Target: Anti-sigma factor antagonist, from Tissierellia: MDVIKKDGIFYLSGEFDIFHAGNVESKIMEDYDKKSDLILDFSGVTFMDSTGLGILISMLKELEEDGNTILVKNATKRIKKVFEITELDKVFGIND
Starting design, an antibody Fv (H: heavy chain, L: light chain, each numbered sequentially): VH: QVQLVQSGGGLVKPGGSLRLSCAASGFNFGYYKMSWIRQAPGKGLEWVSDISHFGDSTEYADFVKGRLTISRDNVKNSMYLHMNSLRVEDTAVYYCARFGIYLDVWGQGTLVTVSA VL: EIVMTQSPGTLSLSPGETATLSCRASQMIDDDFLAWYQQRRGQAPRLLIYGASYRATDTPDRFRGSGSGTDFILTISRLEPEDFAVYYCQYRDKDTLTFGQGTKLEIK

Here is the predicted structure of the unmutated complex.
């Protein structure tokens, strides 16, 4: 699972699951400036399980303490289904 | 430690009422959809109901229709199953479960017995 | 509405043998949302396989999920005493959650 920050946006690629998500939260939170909403580009995310979802929820809970949120951009149709079935699509701005 | 602890249940006569409780700890409860699953003695698992993370959307199996009501309190990290107009066929162990794409955390189960 | 049908109803085997459990959907489903659960006697169910073929964290590698579309298989190699339990397949879409009726794996 690769994480690249460019122009204030974090680009994720690979499988966001129990086997590949180990350092994703720390890589993002290490470089996140805490002054604005966290923007994650999911165009390269090919799979997500409940571990990946749990990491997003954990970061969201932390960001909300400072009045910020997480916006997920460019998720594939497959990944959008994961957000829809868990009813987190509006929470993460999936269809914006 | 991620955990669901259930309480409530017991013996009730047909037409009676019960409230089952499910207390969550060790995870961000208010961000997870939650489910009730039941299992009649010697039978398989049967989905009963779901509730969205804010409690603003609920789904029910057809057999429930108007008799069982799911609710949650995100301040108390708890989910409830309000059971009314109970029938003998509602006799089962009732499980609460966290829905994180699949049912990845289960409570220990609570027995409800409906008998004359 | 989608019906999940498991076969056989009961499978009697000995430790060390291989079990093959079938789950069939009444129509095409998204295998990303197909799961298998194990329930040992007197216990709550636990997640075993998700996304049709991915093992949950504590699932031994002798458990293998396979299949797609309408036909799904759970294979348990080199059966251990603790594997003699009831196994349920489960599918979830947006509106409903459906279990198969279960396969009981019992010691011969």
């Amino acid at each position: 699972m690769d994480v690249i920050k460019k122009d204030g946006i974090f680009y994720l690629s690979g499988e966001f699951d129990i086997f590949h998500a180990g350092n994703v939260e720390s890589k993002i939170m290490e470089d996140y400036d805490k002054k604005s909403d966290l923007i994650l580009d999911f165009s390269g995310v090919t799979f997500m399980d409940s571990t990946g979802l749990g990491i997003l929820i954990s970061m969201l809970k932390e960001l909300e303490e400072d009045g910020n949120t997480i916006l997920v951009k460019n998720a594939t149709k497959r990944i959008k289904k994961v957000f829809e079935i868990t009813e987190l699509d509006k929470v993460f701005g999936i269809n914006d | 430690q991620v955990q669901l602890v259930q309480s409530g249940g017991g013996l009730v006569k047909p037409g009676g009422s019960l409230r089952l409780s499910c207390a969550a700890s060790g995870f961000n409860f208010g961000y997870y959809k939650m489910s009730w699953i039941r299992q009649a003695p010697g039978k398989g698992l049967e989905w009963v109901s779901d509730i969205s993370h804010f409690g603003d959307s609920t789904e029910y199996a057809d057999f429930v229709k108007g008799r069982l009501t799911i609710s949650r309190d995100n301040v108390k990290n708890s989910m409830y199953l309000h059971m009314n107009s109970l029938r003998v066929e509602d006799t089962a162990v009732y499980y609460c479960a966290r829905f994180g794409i699949y049912l990845d955390v289960w409570g220990q189960g609570t027995l409800v017995t409906v008998s004359a | 509405e989608i019906v999940m049908t498991q076969s056989p109803g009961t499978l009697s085997l000995s430790p060390g043998e291989t079990a093959t459990l079938s789950c069939r959907a009444s129509q095409m489903i998204d295998d990303d949302f197909l799961a298998w659960y194990q329930q040992r006697r007197g216990q709550a169910p636990r997640l075993l396989i998700y996304g049709a073929s991915y093992r949950a964290t504590d699932t031994p590698d002798r458990f293998r999920g396979s299949g797609s579309g309408t036909d799904f298989i759970l294979t348990i190699s080199r059966l251990e005493p603790e594997d003699f339990a009831v196994y349920y397949c489960q599918y979830r879409d947006k509106d409903t959650l459906t279990f198969g009726q279960g396969t009981k794996l019992e010691i011969k």

Every structure and every outcome here is computed; no laboratory binding measurement stands behind any of them.

## H:Gly100→Ala

What happens when H:Gly100, in the third heavy-chain CDR, gains a single methyl group as H:Gly100→Ala?

Prediction: The variant ranks better than the starting design and becomes the working design. The contacts do not explain why. H:Gly100 sits at the margin of the interface, just within reach of target Ser50 and Thr86, and H:Ala100 keeps only a slight touch on Ser50. One possible inference is that alanine leaves this loop less flexible than glycine does.

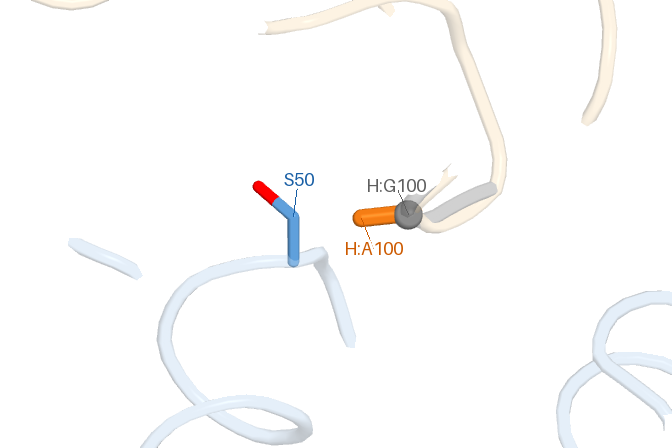
Close-up of H:Gly100→Ala beside target Ser50, with the old side chain gray, the new one orange and the target blue. The close-ups each come from a single predicted structure, whose polar contacts are dashed; a bond that most other predictions lack is treated as absent in the text.

## H:Asn28→Phe

H:Asn28 lies in the first heavy-chain CDR. Does a large aromatic ring serve better than a small polar amide in H:Asn28→Phe?

Prediction: The substitution makes almost no difference, and the working design stays as it is. H:Asn28 rests against target Ile57 and Lys61 and hydrogen-bonds to Lys61. H:Phe28 covers both residues and reaches Ser58, but has no such hydrogen bond. The likely reading is that added surface contact and lost polar contact roughly cancel.

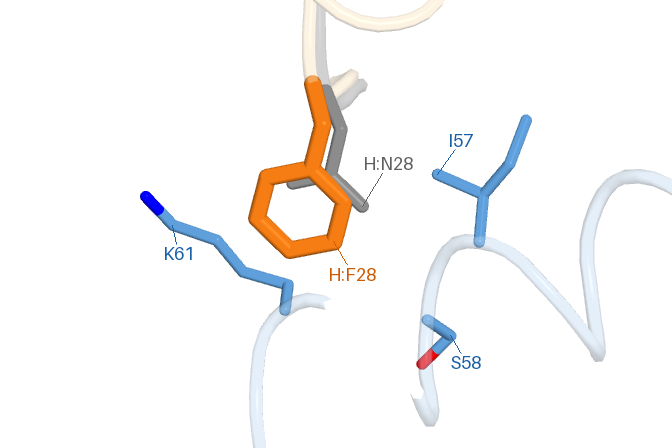
Close-up of H:Asn28→Phe with target Ile57, Ser58 and Lys61.

## L:Tyr54→Arg

In the second light-chain CDR, L:Tyr54→Arg trades an aromatic ring for a long, positively charged chain. Is that a good exchange?

Prediction: The variant is predicted to bind better, and L:Arg54 joins the working design. L:Tyr54 touches only target Phe47. L:Arg54 keeps that contact and adds salt bridges to target Glu15 and Asp17. It also lies near target Arg78, a like charge, but the two acidic partners plausibly outweigh that repulsion.

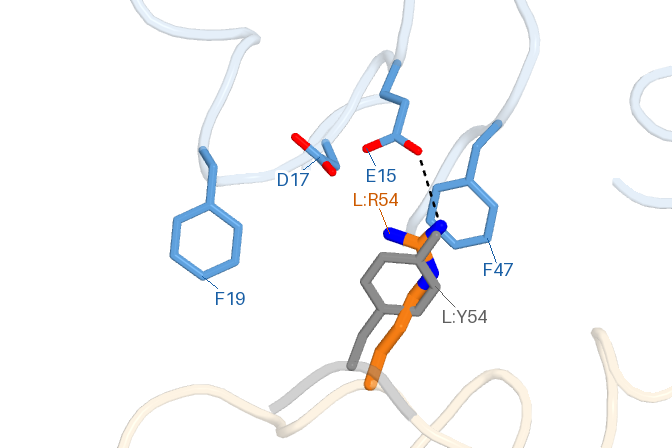
Close-up of L:Tyr54→Arg with target Glu15, Asp17, Phe19 and Phe47.

## L:Leu97→Met

L:Leu97 belongs to the third light-chain CDR. Does exchanging one hydrophobic side chain for a more flexible one, L:Leu97→Met, alter binding?

Prediction: The variant performs about as well in silico as the working design, which is kept. Neither leucine nor methionine makes a lasting contact with the target. A similar-sized hydrophobic swap away from the interface would be expected to matter little.

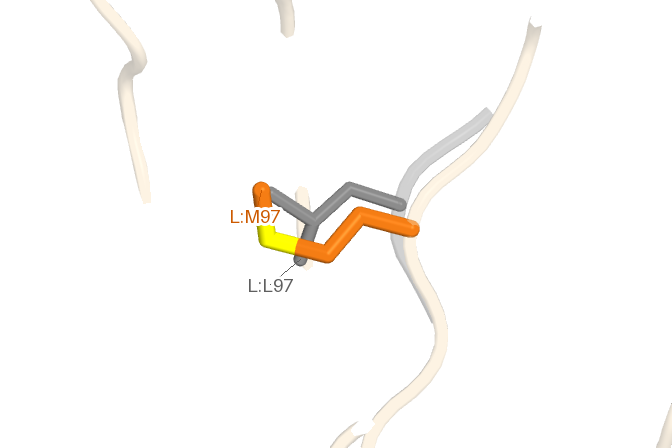
Close-up of L:Leu97→Met, with no target residue near enough to be drawn.

## H:Tyr32→Arg

H:Tyr32 sits in the first heavy-chain CDR. Can a positive charge replace its aromatic ring in H:Tyr32→Arg?

Prediction: The substitution is computed to be unfavorable and is not kept. Both side chains lie against target Ile57, but arginine finds no acidic partner there, so its charge probably goes unrewarded beside a hydrophobic residue. Nearby, H:Ile101 gains contact with target Leu53, while H:Tyr31 loses its packing against target Glu64.

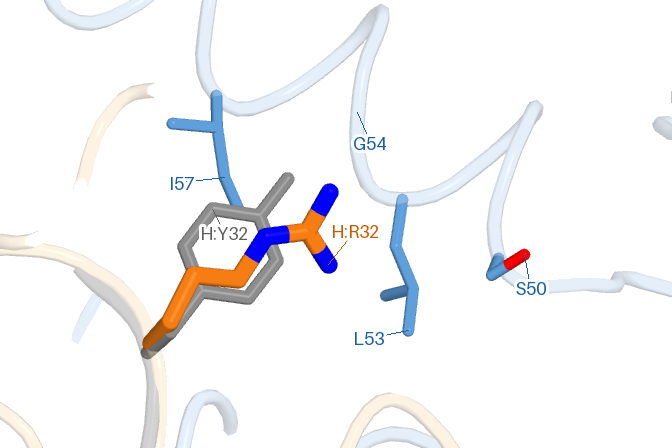
Close-up of H:Tyr32→Arg with target Ser50, Leu53, Gly54 and Ile57.

## H:Asn28→Phe, on the new background

The working design now carries L:Arg54. Does H:Asn28→Phe fare differently with that change in place?

Prediction: Again the variant ranks about the same, and it is not carried forward. Asparagine and phenylalanine both lie against target Ile57 and Lys61. Elsewhere, H:His53 gains a hydrogen bond to the backbone of target Glu87, while H:Tyr31 loses packing against target Glu64. Such mixed shifts fit a neutral result, and the position appears tolerant of either residue.

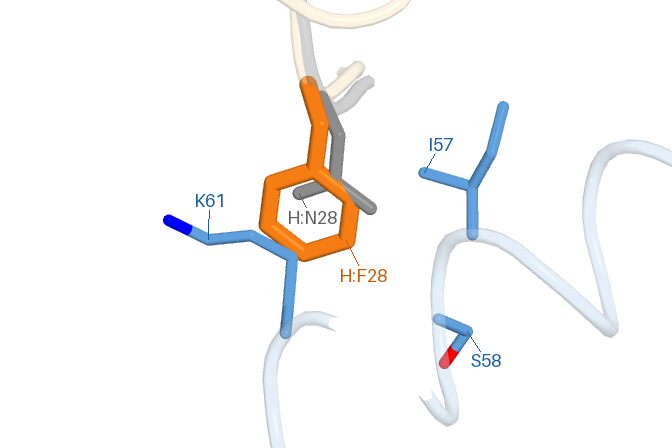
Close-up of H:Asn28→Phe, tried again, with target Ile57, Ser58 and Lys61.

## H:Asn28→Arg + H:Ile101→Tyr

One substitution puts a positive charge in the first heavy-chain CDR; the other puts a larger, more polar aromatic in the third. How does the pair perform?

Prediction: This variant ranks far worse, and the working design is unchanged. H:Arg28 still meets target Ile57 and Lys61, but now sets like charge beside Lys61. H:Tyr101 touches target Asp49 and Val82, just as isoleucine does. H:Tyr31 loses packing against target Glu64, and H:Lys33 loses its hydrogen bond to the backbone of target Ile85. Charge repulsion may contribute, but the pair does not show which substitution does the harm.

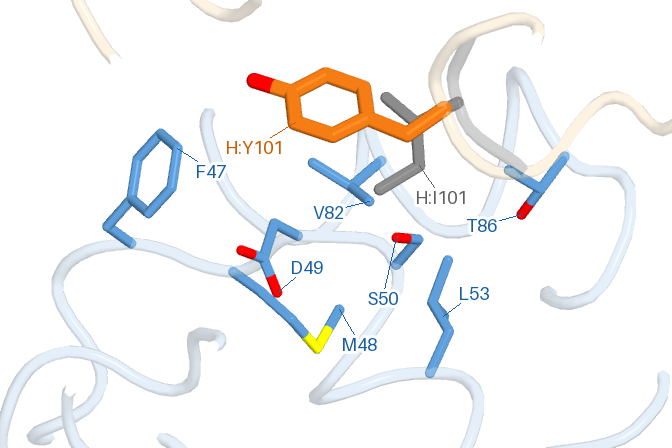
Close-up of H:Ile101→Tyr with target residues including Asp49, Leu53 and Val82.

## L:Ile29→Val

L:Ile29 is in the first light-chain CDR. Does removing one methylene group, L:Ile29→Val, change the outcome?

Prediction: Essentially not; the variant is level with the working design, which stays. Isoleucine and valine are both without a lasting target contact, and they are closely alike in shape and polarity, so a neutral result is unsurprising.

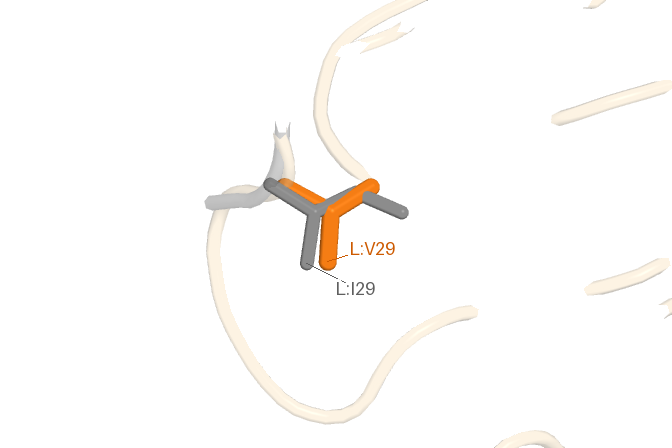
Close-up of L:Ile29→Val, with no target residue near enough to be drawn.

## H:Tyr32→Ser

What if the ring at H:Tyr32 gives way to a small, neutral, polar side chain, H:Tyr32→Ser?

Prediction: Binding is predicted to stay about the same, and the substitution is not adopted. Tyrosine's contact with target Ile57 disappears. In exchange, H:Tyr31 meets target Val91, H:Lys33 meets Thr86, and H:Ser57 hydrogen-bonds to Glu87. Those gains may compensate. Set beside the arginine variant, this suggests the ring is dispensable here, while a positive charge is not welcome.

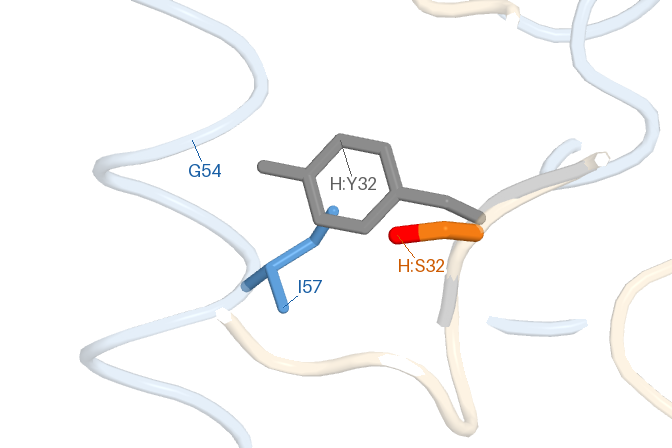
Close-up of H:Tyr32→Ser with target Gly54 and Ile57.

## H:Phe99→Asn + L:Tyr50→Trp

Here a third-CDR aromatic on the heavy chain becomes a small amide, while a light-chain framework tyrosine becomes a larger aromatic. Does the combination help?

Prediction: The pair underperforms in silico, and neither substitution is kept. H:Phe99 lies against target Ile85 and Thr86; H:Asn99 loses both contacts. L:Trp50 still covers target Phe47 and Asp49 but lacks tyrosine's hydrogen bond to Asp49. H:Lys33 and L:Lys94 gain contacts with target Thr86 and Glu87, while H:Tyr31 and H:His53 lose theirs with Glu64 and Val91. Both substitutions give something up, so the blame cannot be divided.

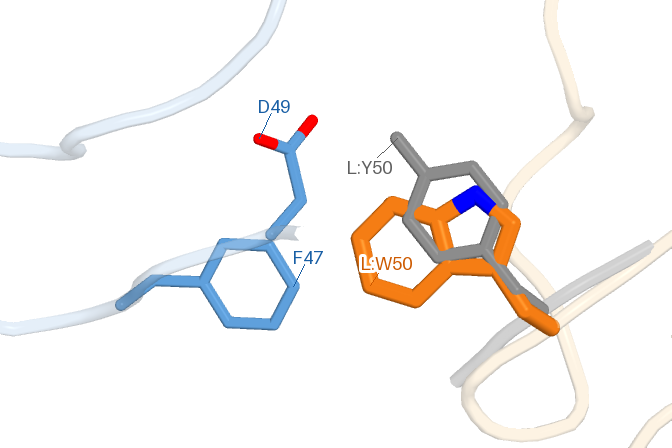
Close-up of L:Tyr50→Trp with target Phe47 and Asp49.

## L:Phe33→Gly

L:Phe33 sits in the first light-chain CDR. How much depends on its side chain, which L:Phe33→Gly removes entirely?

Prediction: A great deal: the variant ranks far worse and is set aside. L:Phe33 lies across target Lys81, Val82 and Ile85, and glycine keeps none of these contacts. H:Tyr31 and H:His53 also lose contacts, with target Glu64 and Val91. The likely cause is the loss of a large hydrophobic surface.

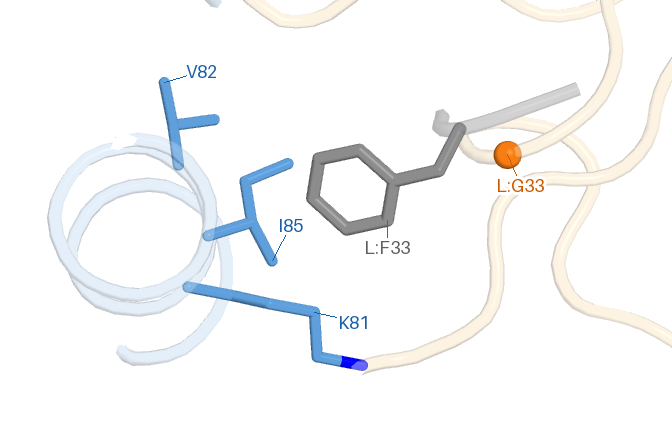
Close-up of L:Phe33→Gly with target Lys81, Val82 and Ile85.

## H:His53→Asn + H:Phe54→Arg

Both positions are in the second heavy-chain CDR. Do a smaller polar residue and a positive charge in place of an aromatic improve the loop?

Prediction: The variant outperforms the working design in silico, and both substitutions are carried forward. The contacts offer little explanation. H:His53 packs against target Val91, whereas H:Asn53 only grazes Glu87, Leu88 and Val91. Neither phenylalanine nor arginine at position 54 makes a lasting contact. The gain belongs to the pair, since neither substitution is tested alone.

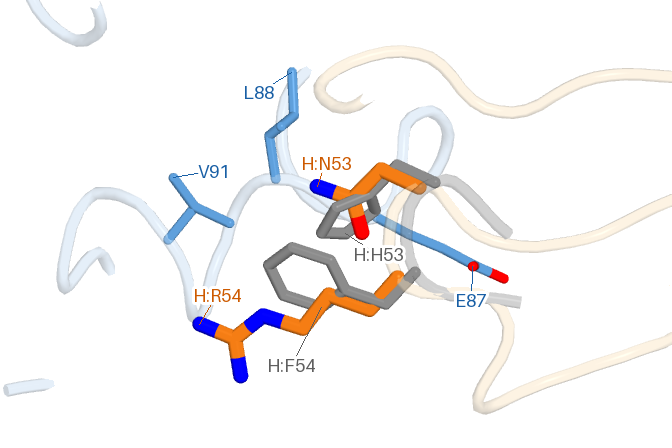
Close-up of H:His53→Asn + H:Phe54→Arg with target Glu87, Leu88 and Val91.

## H:Tyr31→Lys

H:Tyr31, in the first heavy-chain CDR, is aromatic and polar. Can a flexible positive charge do its job in H:Tyr31→Lys?

Prediction: The substitution is predicted to weaken binding, so tyrosine stays. H:Tyr31 spans target Ile57, Leu60, Lys61 and Glu64, with a hydrogen bond to Glu64. H:Lys31 forms a salt bridge with Glu64 and keeps Ile57 and Leu60, but loses contact with Lys61; H:Asn28 also loses its hydrogen bond to Lys61. The new salt bridge apparently does not repay the lost aromatic surface.

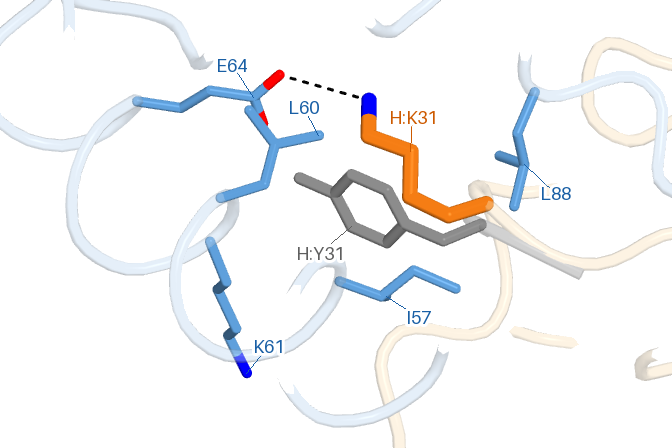
Close-up of H:Tyr31→Lys with target residues including Ile57, Leu60, Lys61 and Glu64.

## H:Phe99→Gln + L:Arg54→Lys

One substitution replaces an aromatic with an amide; the other keeps a positive charge but changes the group carrying it. What does the pair do?

Prediction: It ranks worse, and the working design stands. H:Gln99 loses phenylalanine's contacts with target Ile85 and Thr86. L:Lys54 retains the salt bridges to Glu15 and Asp17 and the contact with Phe47, and is no longer close to Arg78. H:Tyr31 and H:Lys33 also lose contacts, with Glu64 and the backbone of Ile85. The losses at position 99 look the likelier cause, though the pairing leaves this unproven.

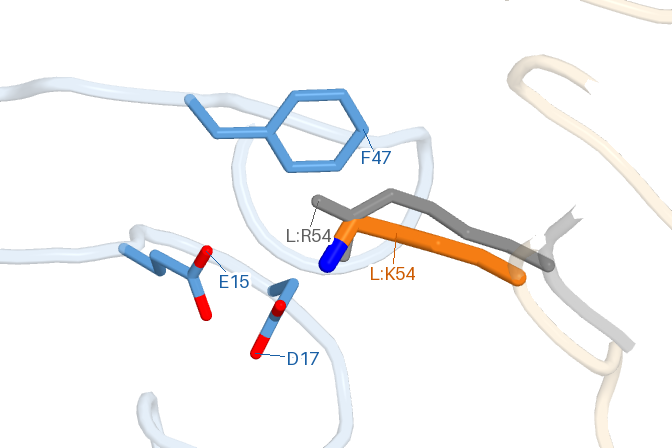
Close-up of L:Arg54→Lys with target Glu15, Asp17 and Phe47.

## H:Lys33→Val + L:Phe33→Val

Both chains receive valine at position 33, replacing a charged residue on one and a large aromatic on the other. Does the interface tolerate it?

Prediction: The double variant is predicted to bind worse and is not kept. H:Lys33 has a salt bridge with target Glu87 and a hydrogen bond to the backbone of Ile85; valine can make neither, though it touches Thr86 and Glu87. L:Val33 keeps only a faint contact with Ile85. H:Asp104 gains a hydrogen bond to Ser50, while H:Tyr31 loses packing against Glu64. Lost charge pairing and lost hydrophobic surface may both contribute.

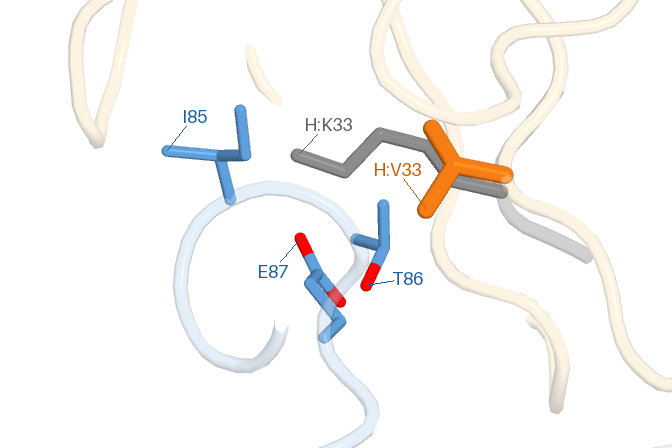
Close-up of H:Lys33→Val with target Ile85, Thr86 and Glu87.

## L:Asp32→Tyr

L:Asp32 is an acidic residue in the first light-chain CDR. Can an uncharged aromatic stand in for it, as in L:Asp32→Tyr?

Prediction: It can, with about the same ranking, but the working design is retained. Aspartate forms a salt bridge with target Arg78. Tyrosine instead covers Phe47, Arg78, Ile79 and Val82 and hydrogen-bonds to the backbone of Met48. L:Asp30 and L:Asp31 now pair with Arg78, though L:Asp30 gives up its salt bridge with Lys81. Wider contact plausibly offsets the lost charge.

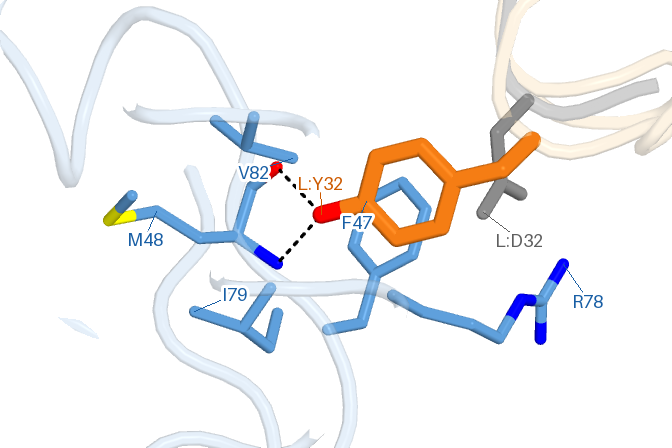
Close-up of L:Asp32→Tyr with target residues including Phe47, Met48 and Arg78.

## H:Tyr32→Arg + L:Asp93→Glu

Arginine returns at H:32, now with a slightly longer acid in the third light-chain CDR. Does this combination do better than the working design?

Prediction: No; it ranks worse and is not adopted. H:Arg32 again touches target Ile57 without an acidic partner, and L:Glu93, like aspartate, only grazes Ile85. Several contacts appear elsewhere, including a hydrogen bond from H:Asn53 to the backbone of Glu87, but H:Tyr31 loses packing against Glu64. The result agrees with the earlier arginine variant, although the light-chain substitution is not isolated.

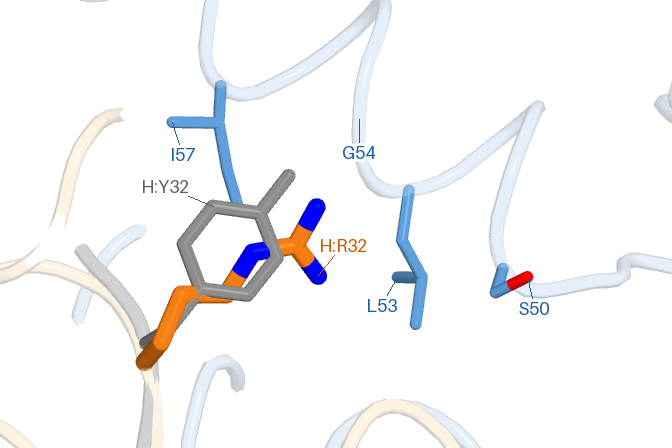
Close-up of H:Tyr32→Arg with target Ser50, Leu53, Gly54 and Ile57.

## The final design

The best design overall carries H:Gly100→Ala, L:Tyr54→Arg and H:His53→Asn + H:Phe54→Arg. It ranks far better than the starting design, with a confidently predicted interface.

Final design: VH: QVQLVQSGGGLVKPGGSLRLSCAASGFNFGYYKMSWIRQAPGKGLEWVSDISNRGDSTEYADFVKGRLTISRDNVKNSMYLHMNSLRVEDTAVYYCARFAIYLDVWGQGTLVTVSA VL: EIVMTQSPGTLSLSPGETATLSCRASQMIDDDFLAWYQQRRGQAPRLLIYGASRRATDTPDRFRGSGSGTDFILTISRLEPEDFAVYYCQYRDKDTLTFGQGTKLEIK

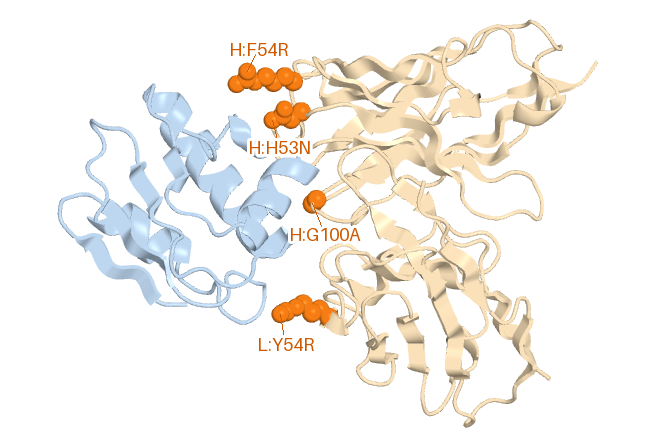
The whole final complex, with the target pale blue, the binder pale orange and the side chains that differ from the start shown as orange spheres.

## What this target wants from a binder

The predictions favor a large hydrophobic aromatic at L:33, against target Lys81, Val82 and Ile85; glycine there is strongly unfavorable. They also favor tyrosine at H:31, where lysine's salt bridge to Glu64 is not enough. Phenylalanine at H:99 appears useful against Ile85 and Thr86, though both amides tested there came with a second substitution.

Charge pays where it meets its opposite. Arginine at L:54 reaches target Glu15 and Asp17; lysine makes the same salt bridges, but its own effect is not isolated. Lysine at H:33 pairs with Glu87, and its loss is tested only alongside a change at L:33. At L:32, either an acid facing Arg78 or a broad tyrosine contact is acceptable.

Arginine at H:32 is best avoided, while tyrosine and serine rank alike. At H:28, asparagine and phenylalanine are equivalent; arginine near Lys61 is suspect, but appears only in a pair. The gains from H:Ala100 and from the H:53 and H:54 pair are worth keeping, even though direct contacts do not explain them.